A phenylalanine on a loop, with a methionine on one side and an aspartate on the other, marked this site on a carboxypeptidase regulatory-like domain-containing protein from Flavobacteriaceae. The binder was a 90-residue miniprotein. All structures and binding effects here came from computation rather than measurement.

The target: MKKLLVLFFVAICFACSGDDDTGTEEPVPCTEEFVYGLSVQVRDAATGAIISGGVTVVAQDGTYTETLDFMFDTHVGAGERPGVYTLTASKEGFVTKMAGPVTVELTEDMCHVITESVTIKLEAN

The starting binder: GIRIDLMQIPLEDGTIQIPVRIIDLDTGKELISAYNAKPISPKDLPLRPVRFYTKKKKSFEETAEAVRKAIEENGGNFDKTAEAIRKYLQ

That phenylalanine, the target's Phe72, lay against the binder's first two strands. The binder's third strand ran along the target's Phe34 to Tyr36, pairing backbone to backbone, and its first helix faced the target's Thr31 and Glu32. Each trial mutated the parent, meaning the best design up to that point.

Trial 1, P19A+T54V+E72R, gave a better predicted binder. Binder Glu72, on the helix, had sat near the target's Glu32, and arginine removed that clash of like charges, while binder Arg68 gained a salt bridge to target Glu33. On the second strand, Ala19 kept proline's contact with target Phe72 but gave up Met71, which binder Ile9 picked up. Loop position 54 made no steady contact. Charge relief plausibly helped, though no mutation was tested alone. All three were carried forward.

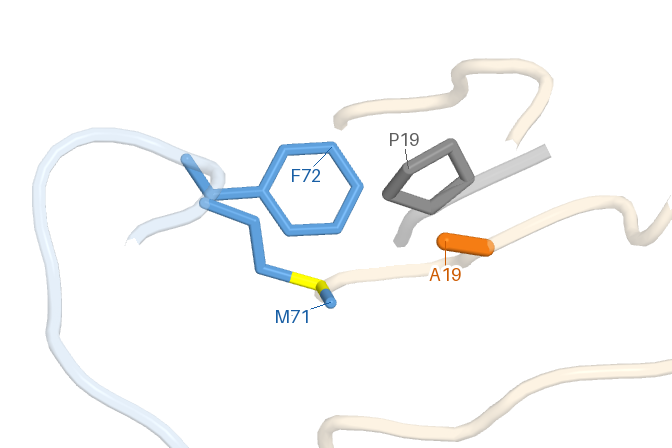
P19A beside target Met71 and Phe72, with the old side chain gray, the new one orange and target residues blue, as in all close-ups. The close-ups each come from a single predicted structure, whose polar contacts are dashed; a bond that most other predictions lack is treated as absent in the text.

Trial 2 tried L6M+E30F, a large predicted loss. Binder Glu30, on the third strand, had hydrogen-bonded to the target's Ser39 and Ser117. Phenylalanine rested against Ser39 and Thr115 but could not replace those bonds. Binder position 6 only grazed target Phe72 either way, making Glu30 the likelier source of the loss.

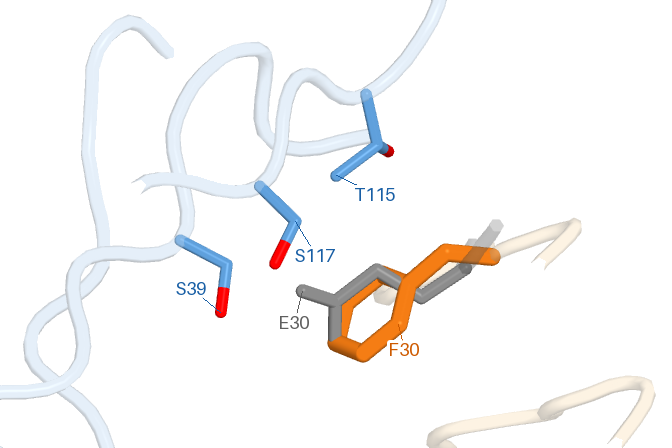
E30F with target Ser39, Thr115 and Ser117.

Trial 3, D13E+E30M+A34P, made a far poorer predicted binder. No reliable pose emerged, leaving only the parent's contacts to reason from. Binder Ala34 had paired with the backbone of target Phe34, and proline lacks the amide hydrogen used in strand pairing. Methionine also removed binder Glu30's carboxylate, whereas loop residue Asp13 had no steady contact to lose.

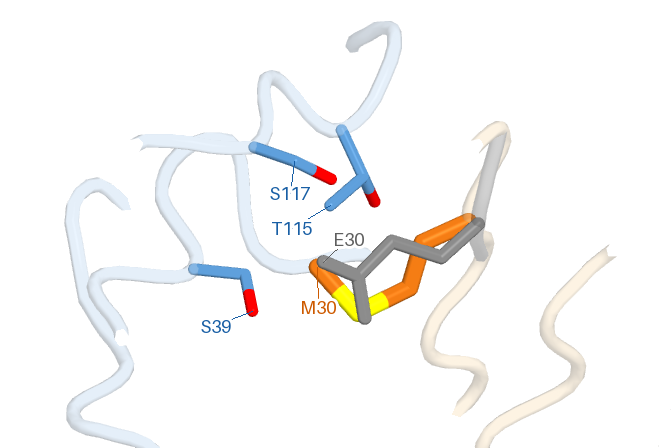
E30M laid onto the parent's pose, with target Ser39, Thr115 and Ser117.

In trial 4, A19F+I32M+R68K brought a steep predicted loss. The complex could not be modelled with confidence. Binder Ile32 had paired with the backbone of target Tyr36 and nestled against Tyr36, Phe72 and Val76, a job that may suit a branched side chain better than flexible methionine. Crowding by binder Phe19, or disruption of Arg68's salt bridge to target Glu33, could also have contributed.

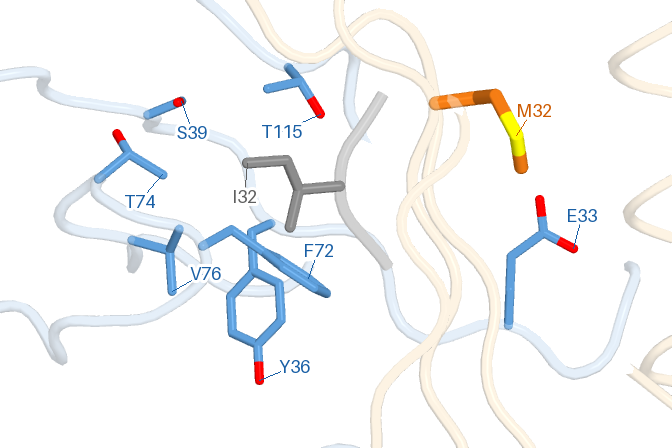
I32M laid onto the parent's pose, with target residues including Tyr36, Phe72 and Val76.

With M7S+E30Q, trial 5 was a much poorer predicted binder. Binder Gln30 kept the hydrogen bond to target Ser117 but lost Ser39, so a neutral amide seemed an incomplete substitute for the carboxylate. Ser7, on the binder's first strand, still touched target Phe72, but with less surface to offer, and binder Ile32 lost contact with that ring.

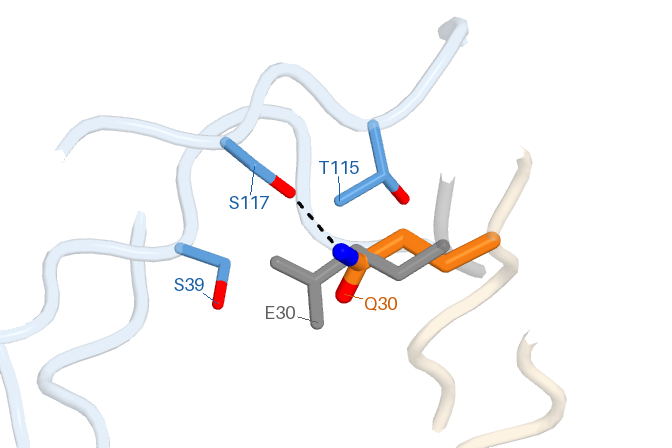
E30Q with target Ser39, Thr115 and Ser117.

Trial 6 paired D13A+S33P for another large predicted loss. Its pose was too uncertain to read. Binder Ser33 had lain against target Glu33 and Val35, between the two residues that paired with the target's backbone. Proline probably distorted that stretch, since the binder's Asp13 had made no lasting contact.

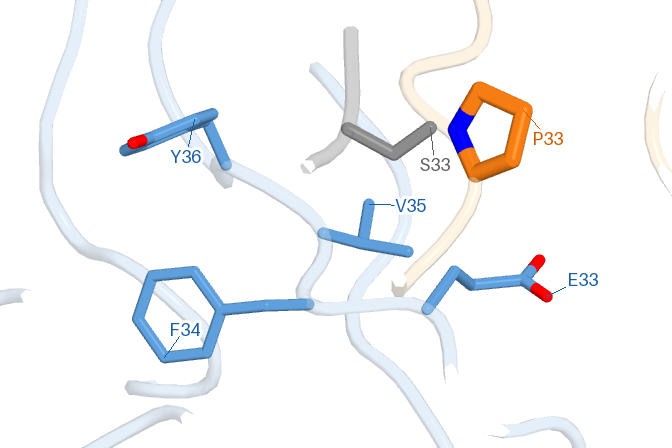
S33P laid onto the parent's pose, with target Glu33, Phe34, Val35 and Tyr36.

V20N+R21P+N36F, in trial 7, was likewise a far poorer predicted binder. Binder Pro21 still touched target Phe72 but lost arginine's hydrogen bond to its backbone, and binder Asn20, Ala19 and Ile32 all came away from that residue. New contact between binder Phe36 and target Phe34 did not compensate. A proline beside a newly polar residue may have unsettled the second strand.

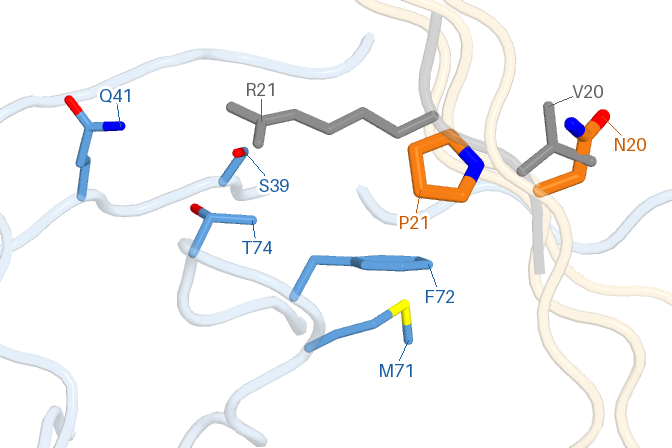
R21P and V20N with target residues including Met71, Phe72 and Thr74.

Trial 8, I9V+E30N, was a predicted loss, though a milder one. Binder Asn30 bonded to target Ser117 but no longer to Ser39, and lost its packing against Thr115. Binder Val9, on the first strand, scarcely reached target Met71. Both side chains had been shortened, and either could have mattered.

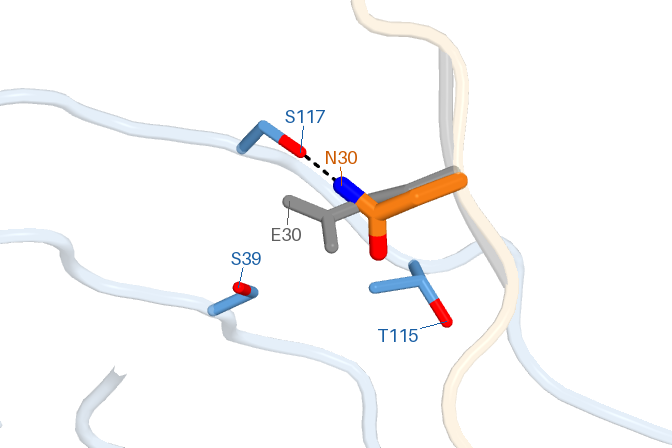
E30N with target Ser39, Thr115 and Ser117.

Trial 9 combined L6V+A19L+A34S, and the predicted loss was large. Binder Ser34 preserved the backbone pairing with target Phe34, and Val6 gave up only a glancing contact. Leu19, however, met target Tyr36 and Met71 instead of Phe72, and binder Arg21 and Ile32 also lost Phe72. The larger side chain may have displaced the packing around that ring.

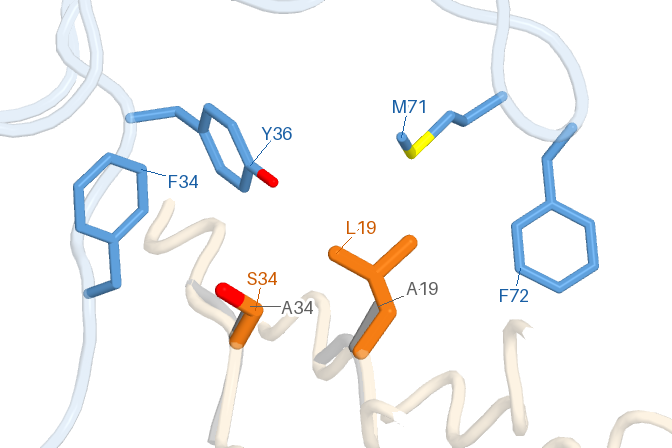
A34S and A19L with target Phe34, Tyr36, Met71 and Phe72.

I9L+I32E made trial 10 a much poorer predicted binder. No trustworthy pose remained. In the parent's arrangement, glutamate at binder position 32 would have buried a charge among the target's Tyr36, Phe72 and Val76. That seemed a likelier cause than the conservative swap at binder position 9, beside target Met71.

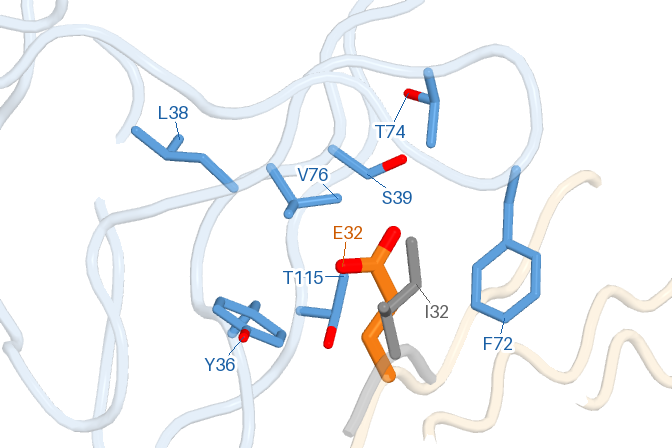
I32E laid onto the parent's pose, with target residues including Tyr36, Phe72 and Val76.

Trial 11, E30D+S33N, produced a heavy predicted loss. Again the binder's placement was uncertain. Aspartate kept binder Glu30's charge but, one carbon shorter, may have fallen short of target Ser39 and Ser117. Asparagine at binder position 33, which had faced target Glu33 and Val35, could equally have hurt, as it tends to suit strands poorly.

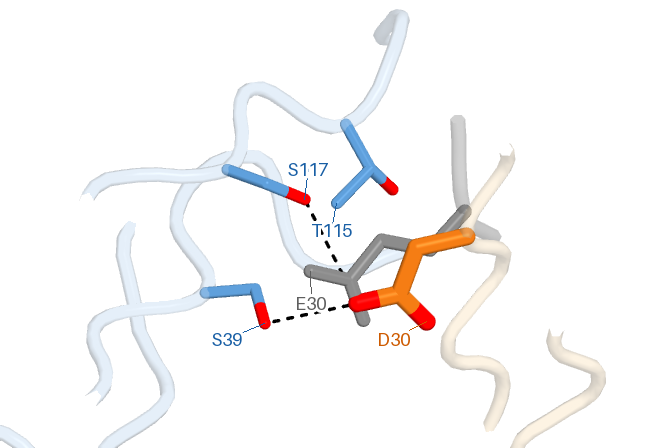
E30D with target Ser39, Thr115 and Ser117.

In trial 12, L6Y+L11I+R21N left predicted binding about the same. Binder Asn21 still lay against target Phe72 without arginine's hydrogen bond to its backbone, suggesting that the bond was dispensable and that proline had posed a different problem in trial 7. Binder Tyr6 only brushed Phe72, and Ile11 made no steady contact. The parent stayed.

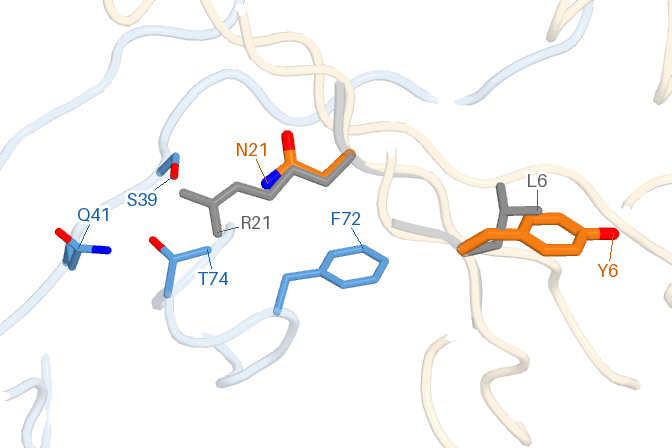
R21N and L6Y with target Ser39, Gln41, Phe72 and Thr74.

Trial 13 introduced Y35A+R51G and yielded a far poorer predicted binder. Binder Ala35 lost tyrosine's contact with target Glu33. Position 51, on the binder's fourth strand, had been just within reach of target Asp73, but as glycine it paired with the backbone of target Phe34. The binder had docked differently, so this was not simply a bond added to the old interface.

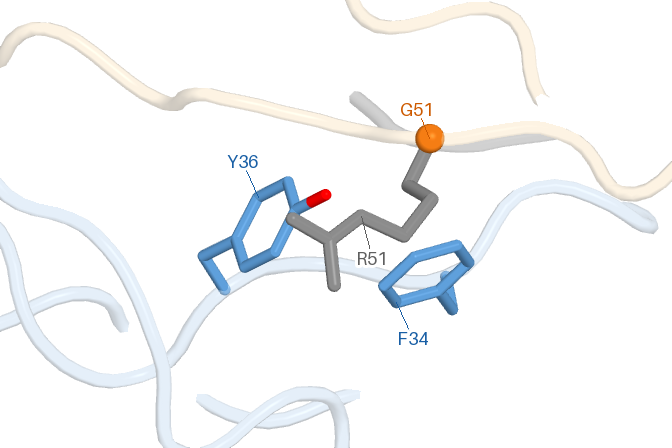
R51G with target Phe34 and Tyr36, the parent laid onto the new pose.

Trial 14, D5E+L31K, delivered a predicted gain. Lys31, on the binder's third strand, kept leucine's contact with target Val35 and added a salt bridge to Glu33. Lysine suited the spot, offering a hydrocarbon stem and a positive tip. Binder Glu5 lay against target Phe72 as aspartate had. The salt bridge was the likelier benefit, and both mutations joined the parent.

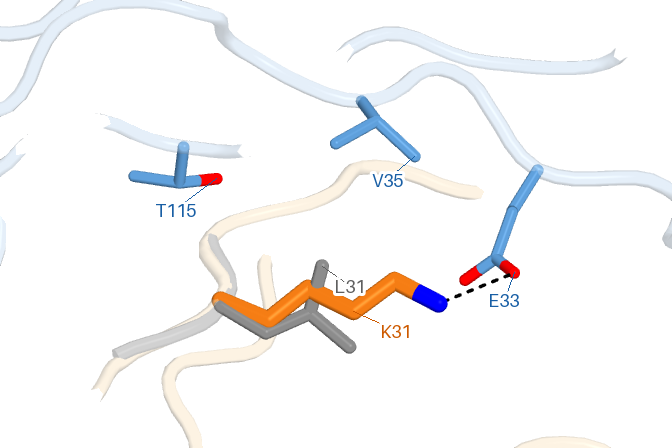
L31K with target Glu33, Val35 and Thr115.

A19F+S33F+P49T, in trial 15, meant a large predicted loss. Binder Phe19 reached target Tyr36, Met71, Phe72 and Val76, and binder Phe33 added Glu33 to its Val35 contact. Thr49, in a binder loop, touched target Phe72 as proline had, while Arg21 lost that packing. The added contacts did not explain the result, though the two rings may have crowded the interface.

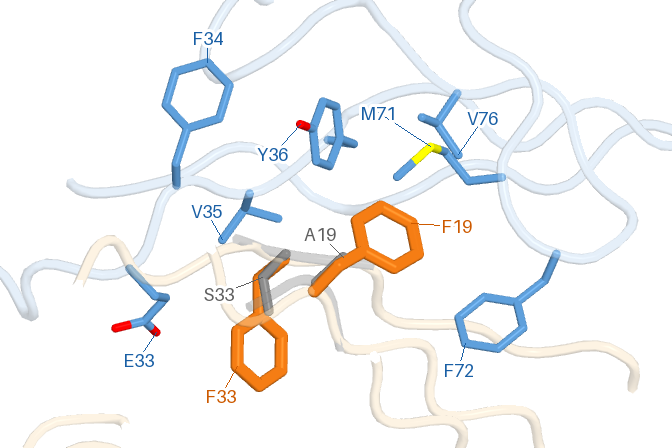
S33F and A19F with target residues including Glu33, Val35, Met71 and Phe72.

Trial 16, M7Q+A64E, gave a better predicted binder. Binder Gln7 kept target Phe72 but let go of Met71, and Glu64, on the helix, brought a like charge near target Glu33. Neither looked favorable. Binder Lys31 and Ser33 gained packing against target Glu33, and Arg68 against Glu32, but the contacts offered no clear explanation. Both mutations were kept.

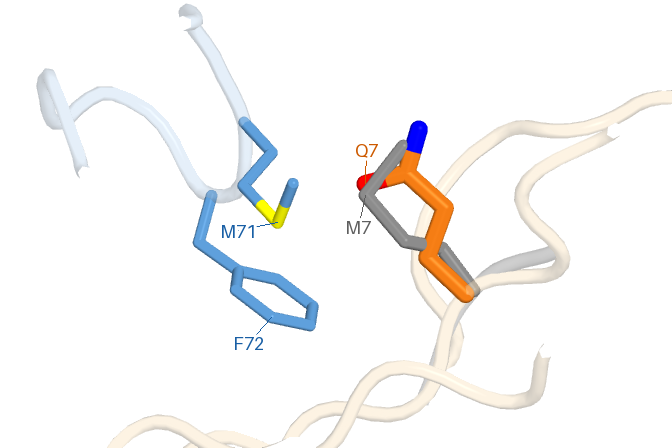
M7Q with target Met71 and Phe72.

Trial 17, A19I+S33F+R48K, was a sharp predicted loss. Binder Ile19 added target Met71 to its Phe72 contact, but binder Ile32 lost Phe72 and Arg21 lost its bond to that residue's backbone. Binder Phe33 touched the same target residues as serine, and loop position 48 had no steady partner. Bulk at 19 or 33 was again the suspect.

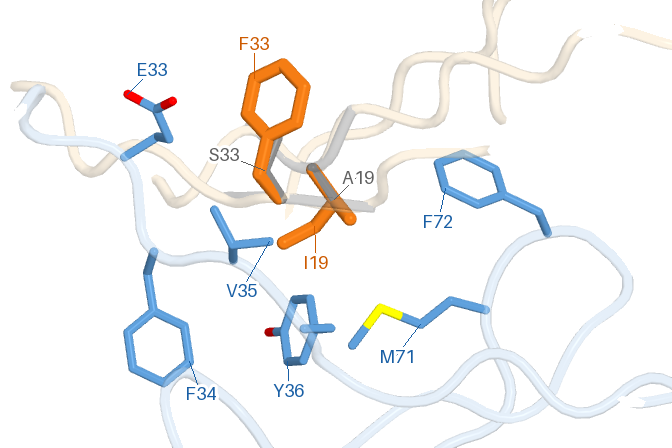
S33F and A19I with target residues including Glu33, Val35, Met71 and Phe72.

The best design overall came from trial 16 and carried D5E+M7Q+P19A+L31K+T54V+A64E+E72R. It was a far better predicted binder than the start, with a confidently modelled interface.

Its sequence: GIRIELQQIPLEDGTIQIAVRIIDLDTGKEKISAYNAKPISPKDLPLRPVRFYVKKKKSFEETEEAVRKAIRENGGNFDKTAEAIRKYLQ

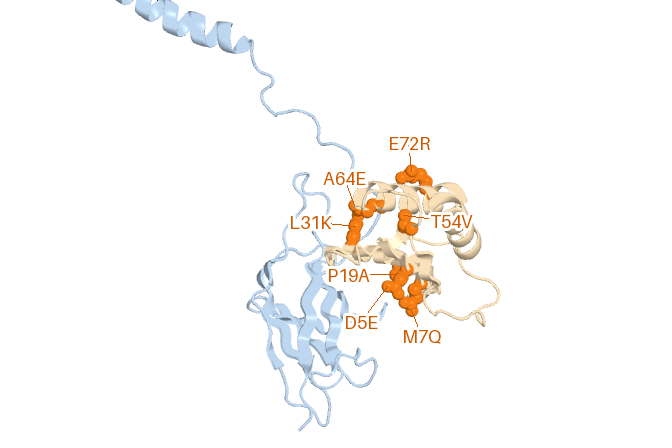
The final complex, with the target pale blue, the binder pale orange and side chains that differ from the start as orange spheres.

What did this target want? The predictions favored a proline-free binder strand pairing with target Tyr36 and Phe34 through positions 32 and 34, with hydrophobic Ile32 against Tyr36, Phe72 and Val76. They favored glutamate at binder position 30, which finally bonded to target Ser39, Gln41 and Ser117, and every variant replacing it fared worse. Around target Phe72 they favored a small Ala19, supported by binder positions 5, 7, 21 and 49, with Ile9 on target Met71.

They also favored positive binder side chains facing the target's acids: Lys31 and Arg68 at Glu33, Arg72 at Glu32, and Arg51 at Asp73, although binder Glu64 showed that a nearby like charge could be tolerated. They disfavored bulk at binder positions 19 and 33, a buried charge at 32, and proline at 21, 33 or 34. Because mutations always came in groups, each preference remained an inference from the pattern.